# Exploring a minibinder for rubrerythrin

Target, bacterial rubrerythrin: MNNLSKAIKTAIKLEEDGMDFYQKASEKTSHPFGKKMFLSFAEDEKRHLTILKEILSDLKFSDFDRFFEEKKPREKIKTIFGEVKSEIKERIAANSDELEALKIGMDMESKSVEFYQGAVEKTQDSHQKAFFNRLIDEEKEHYELLQNTRSYLKDSGEWFLWEEKALLDGG

Starting binder: MSSSAKLYASLSPEQKKFYRIASRRIKKAKKEGDEEALQLAKFFRGQLKYPTKSPANIRHYRRVLAEVLSEEELNFDFEEVFAAQ

All structures and binding effects here are computed predictions that experiments would have to confirm.

## Round 1: S3K + A56R

What happens when binder Ser3 in helix 1 becomes lysine and Ala56 in helix 4 becomes arginine?

Predicted binding is improved. Ala56 only grazes target Glu141, whereas Arg56 packs against it and forms a salt bridge with target Asp44, despite the target's positive Arg47 nearby. Lys3 brushes target Trp162, and binder Glu36 loses its bridge to target Lys36. Arginine plausibly suits this acidic patch, but neither change is tested alone. Both carry forward into the reference, the best design so far, against which each round is judged.

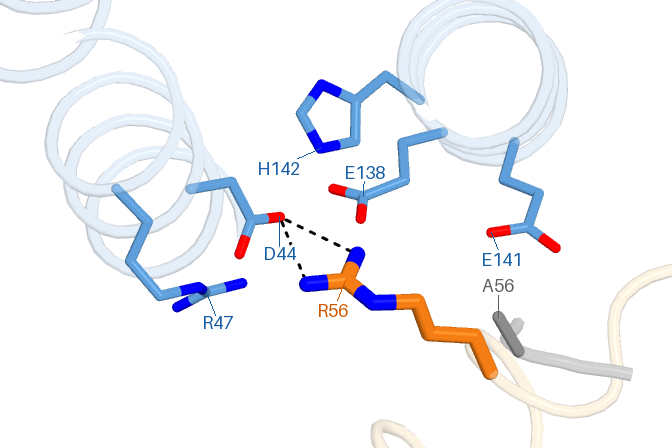
A56R, with the old side chain gray, the new one orange, and target residues including Asp44, Arg47 and Glu141 blue. Here and below, any dashes link polar atoms that lie close in one sampled model; the text follows the consensus of the predictions, so the two can differ.

## Round 2: K49L

How does leucine compare with Lys49 in the binder's helix 3?

Predicted binding is weaker, so Lys49 stays. Both side chains rest against target Trp159, but only lysine pairs with target Asp155. A purely hydrophobic group may be a poor neighbor for that carboxylate.

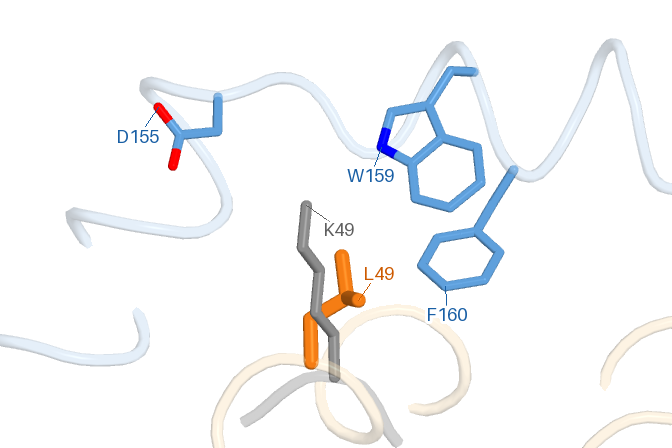
K49L beside target Asp155, Trp159 and Phe160.

## Round 3: K49R

And if binder Lys49 becomes arginine?

Predicted binding is about the same, and the reference stands. Arg49 makes only glancing contact with target Asp155 and Trp159, and binder Lys42 loses a backbone hydrogen bond to target Tyr152. Since the salt bridge disappears here too, its loss alone cannot explain the leucine result. Positive charge in this area may matter more than an exact pairing.

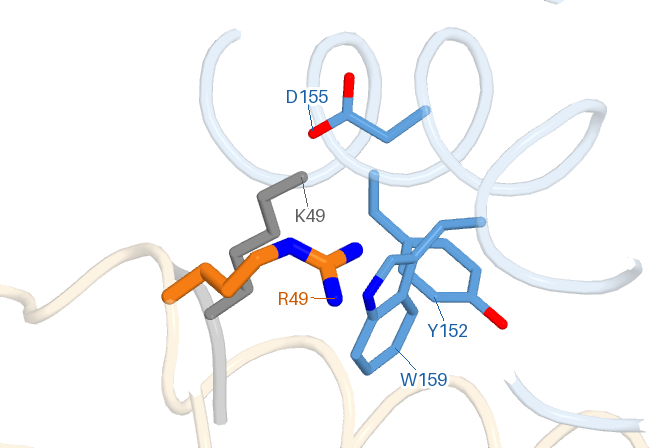
K49R near target Tyr152, Asp155 and Trp159.

## Round 4: T52M

What does methionine do in place of Thr52, in the loop between binder helices 3 and 4?

It strengthens predicted binding and joins the reference. Threonine hydrogen-bonds to target Glu144, while the longer, flexible methionine lies against both Glu144 and Asn148. Its surroundings also adjust: binder Ser54 gains a backbone hydrogen bond to target Glu144, binder Asn57 packs against target Glu141, and binder Glu36 regains its salt bridge. Together these gains seem to outweigh the lost bond.

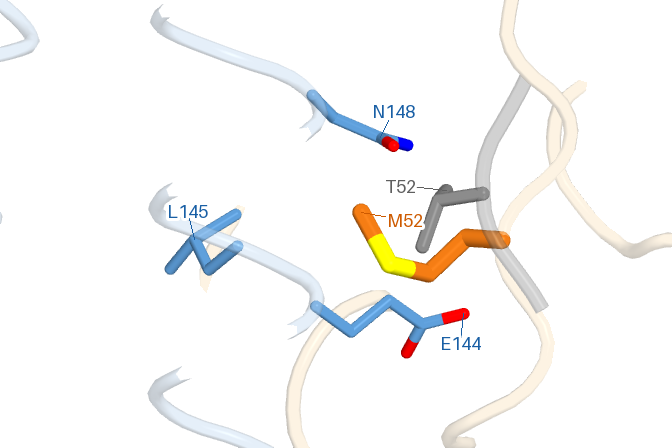
T52M with target Glu144, Leu145 and Asn148.

## Round 5: K53L

What follows when Lys53, next along the binder's loop, becomes leucine?

Predicted binding is far weaker, and the change is dropped. The backbone of Lys53 hydrogen-bonds to target Glu144. With leucine, the binder docks differently, that bond is gone, and the new side chain merely skims target Phe33 and Leu145. A side chain can apparently influence placement even when the residue makes its contact through the backbone.

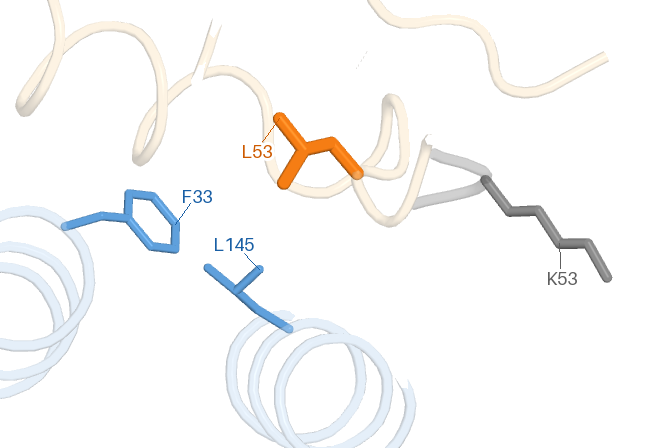
K53L near target Phe33 and Leu145, with the old binder laid onto the new pose.

## Round 6: L40I

Does it matter if Leu40 in binder helix 3 becomes its isomer, isoleucine?

Yes: predicted binding is reduced, so leucine remains. Leu40 sits against target Pro32 and Phe33. Ile40 keeps the proline but trades Phe33 for target Lys36. Branching closer to the backbone probably leaves isoleucine less able to cover the aromatic ring.

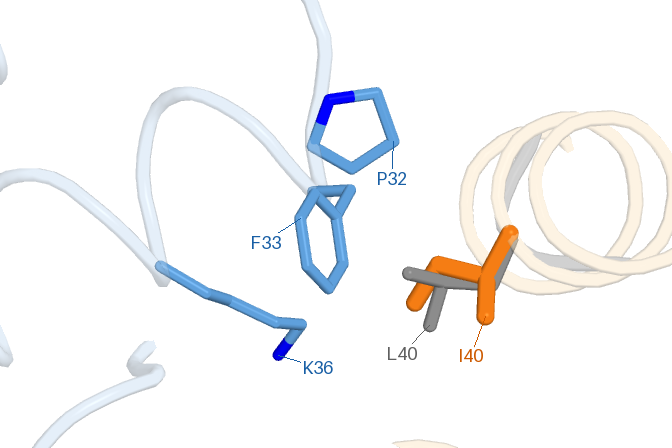
L40I by target Pro32, Phe33 and Lys36, with the old binder superimposed on the new pose.

## Round 7: Y61K

How does the binder fare with lysine replacing Tyr61 in helix 4?

Its predicted binding is greatly reduced, and the reference keeps Tyr61. The tyrosine spans target Phe33 and Leu145, while lysine reaches only Phe33. The likely cost comes from removing a broad ring and putting a charge beside hydrophobic side chains.

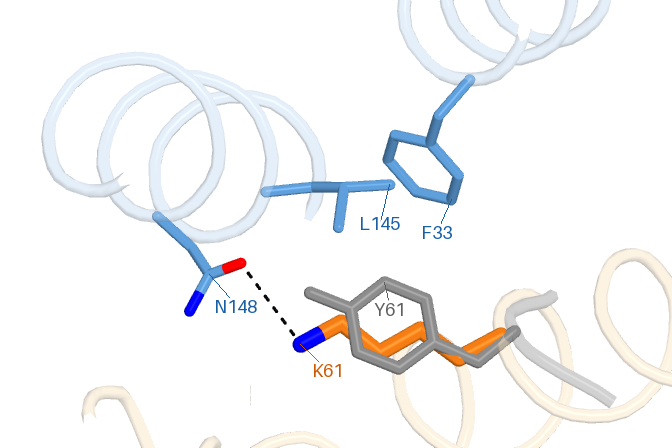
Y61K with target Phe33, Leu145 and Asn148.

## Round 8: H60F

What about phenylalanine for His60, in the same binder helix?

Predicted binding is stronger, and Phe60 enters the reference. Histidine contacts target Phe33 and Leu145. Phenylalanine retains both and adds target Lys36, Met37 and Ser40. The larger, nonpolar ring appears to fill this largely hydrophobic patch more completely.

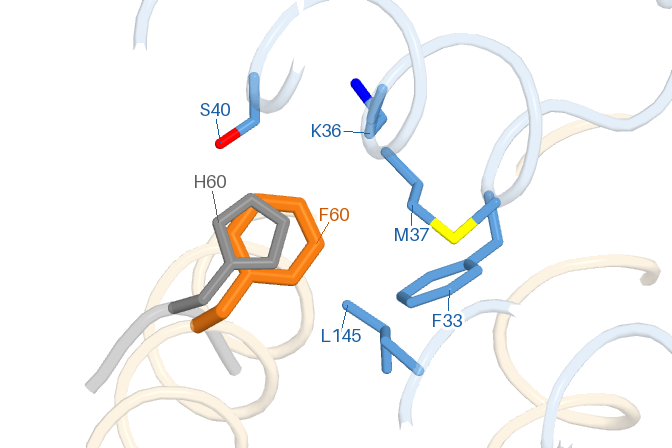
H60F among target Phe33, Lys36, Met37, Ser40 and Leu145.

## Round 9: L40Q + F60H

What if binder Leu40 becomes glutamine while Phe60 reverts to histidine?

The pair gives much weaker predicted binding and is discarded. Polar Gln40 loses target Phe33 and scarcely meets Pro32 and Lys36, while His60 holds only Phe33. Binder Glu36 also loses its salt bridge. Both changes thin the hydrophobic packing, though their shares of the loss cannot be separated here.

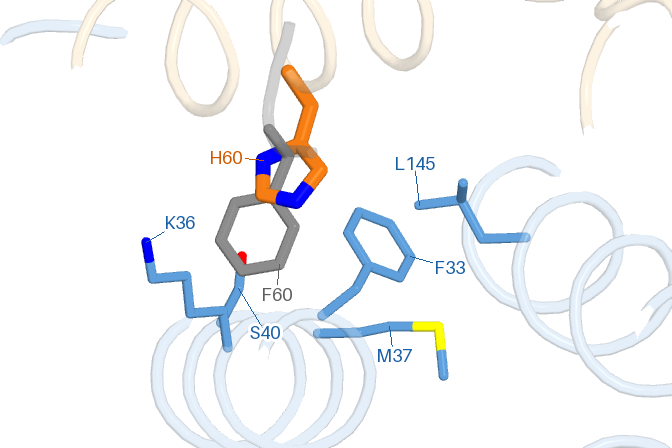
F60H among target Phe33, Lys36, Met37, Ser40 and Leu145.

## Round 10: Q47Y + M52I

How do tyrosine for Gln47 in binder helix 3 and isoleucine for loop residue Met52 work together?

Predicted binding is reduced, and neither is kept. Gln47 lightly touches target Asn148 and Tyr152, whereas Tyr47 packs against both and against target Thr149, to which it also hydrogen-bonds. Ile52, however, keeps only target Glu144. The binder shifts, and its Tyr50, Asn57 and Val64 each lose an interaction. Local gains may be outweighed by losses elsewhere, but either change could be responsible.

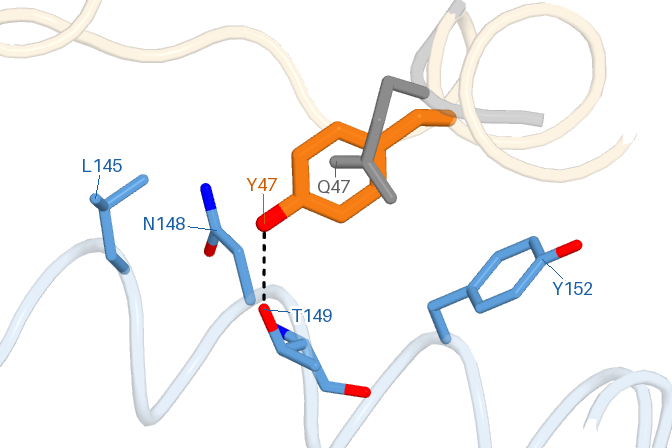
Q47Y near target Asn148, Thr149 and Tyr152, with the old binder overlaid on the new pose.

## Round 11: K42E

What does reversing a charge do, with glutamate replacing Lys42 in binder helix 3?

Predicted binding is essentially unchanged, so Lys42 stays. Lysine only brushes target Tyr152 and Phe160, and glutamate just Tyr152. With so little contact, the charge seems unimportant.

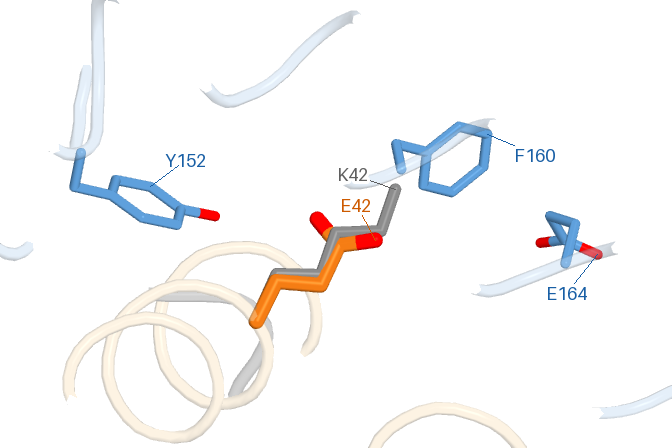
K42E near target Tyr152, Phe160 and Glu164.

## Round 12: L7F

Does phenylalanine differ from Leu7 in binder helix 1?

There is no appreciable difference in predicted binding, and leucine is retained. Either residue leans on target Trp159. The ring finds no new partner, suggesting that leucine already supplies enough hydrophobic surface.

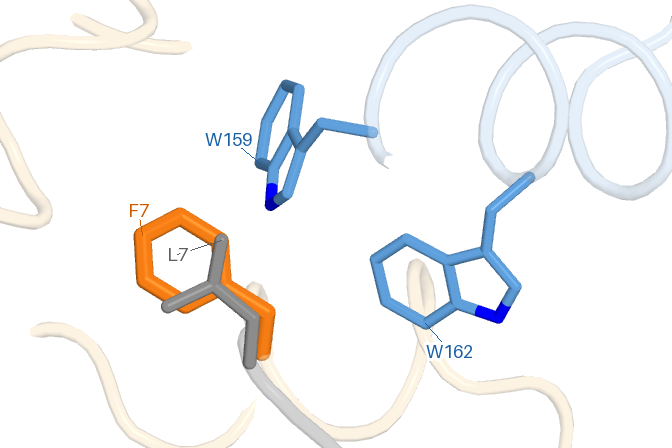
L7F beside target Trp159 and Trp162.

## Round 13: R45Y

What comes of turning Arg45 in binder helix 3 into tyrosine?

Predicted binding holds roughly steady, leaving the reference as it is. Arginine lies against target Phe160, and tyrosine against target Trp159 instead. Binder Glu67 also gains packing on target Lys36. Exchanging aromatic partners looks like an even trade.

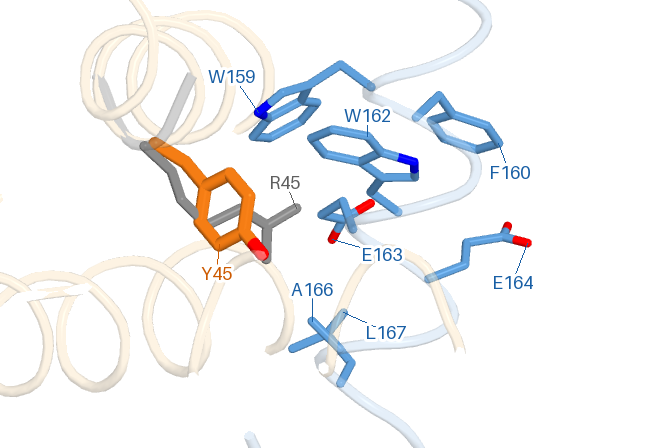
R45Y with target Trp159, Phe160 and their neighbors.

## Round 14: R45K

And with lysine in place of binder Arg45?

Again predicted binding is about unchanged, and Arg45 remains. Packing moves from target Phe160 to Glu163. Binder Glu67 settles against target Lys36, while binder Lys49 loses its bridge to target Asp155, another hint that this pairing is dispensable.

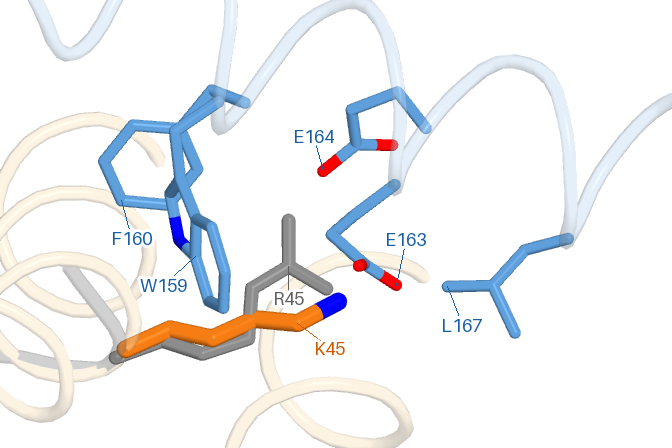
R45K near target Trp159, Phe160 and Glu163.

## Round 15: R56K

How does lysine compare with Arg56 in binder helix 4?

The two give similar predicted binding, so arginine stays. Both bridge to target Asp44, pack against Glu141 and sit near Arg47. Lysine exchanges the salt bridge with target Glu141 for one with Glu138. This acidic cluster seems to accept either positive side chain.

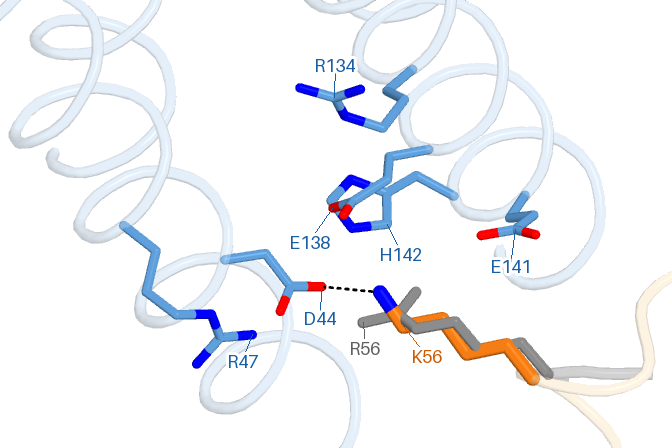
R56K among target Asp44, Arg47, Glu138 and Glu141.

## S3K + T52M + R56 from A56R + H60F

The best design is the reference from round 8, carrying S3K + T52M + A56R + H60F. Its predicted binding is far stronger than the starting binder's, and its interface is modelled with confidence.

Final binder: MSKSAKLYASLSPEQKKFYRIASRRIKKAKKEGDEEALQLAKFFRGQLKYPMKSPRNIRFYRRVLAEVLSEEELNFDFEEVFAAQ

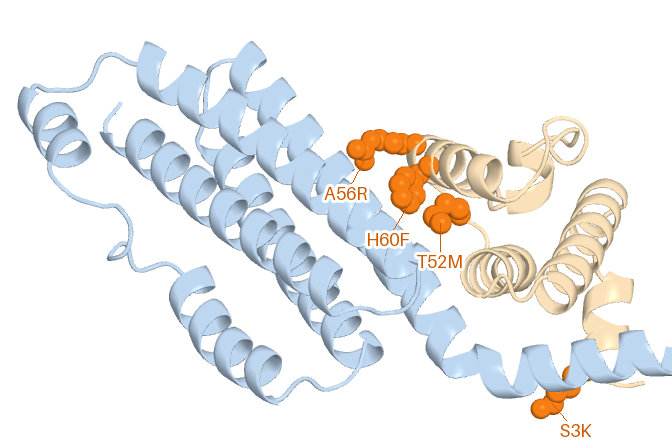
The final complex, with the target pale blue, the binder pale orange and side chains that differ from the start as orange spheres.

## What this target wants from a binder

The predictions favor hydrophobic cover over target Phe33 and Leu145: leucine at binder position 40, phenylalanine at 60 and tyrosine at 61. Binder Phe43, Phe44 and Val64 also meet target Phe33, and binder Tyr50 and Asn57 add packing and hydrogen bonds nearby, although none of these is varied.

Around that core, the predictions favor methionine at binder position 52, lysine at 53, and lysine or arginine at 49 and probably 56, facing acidic target residues. Binder positions 7, 42 and 45 tolerate the alternatives tried.

They disfavor leucine at 49 or 53, isoleucine at 40 and lysine at 61, as well as the combinations that make the core more polar or gain local contacts while displacing the rest of the interface.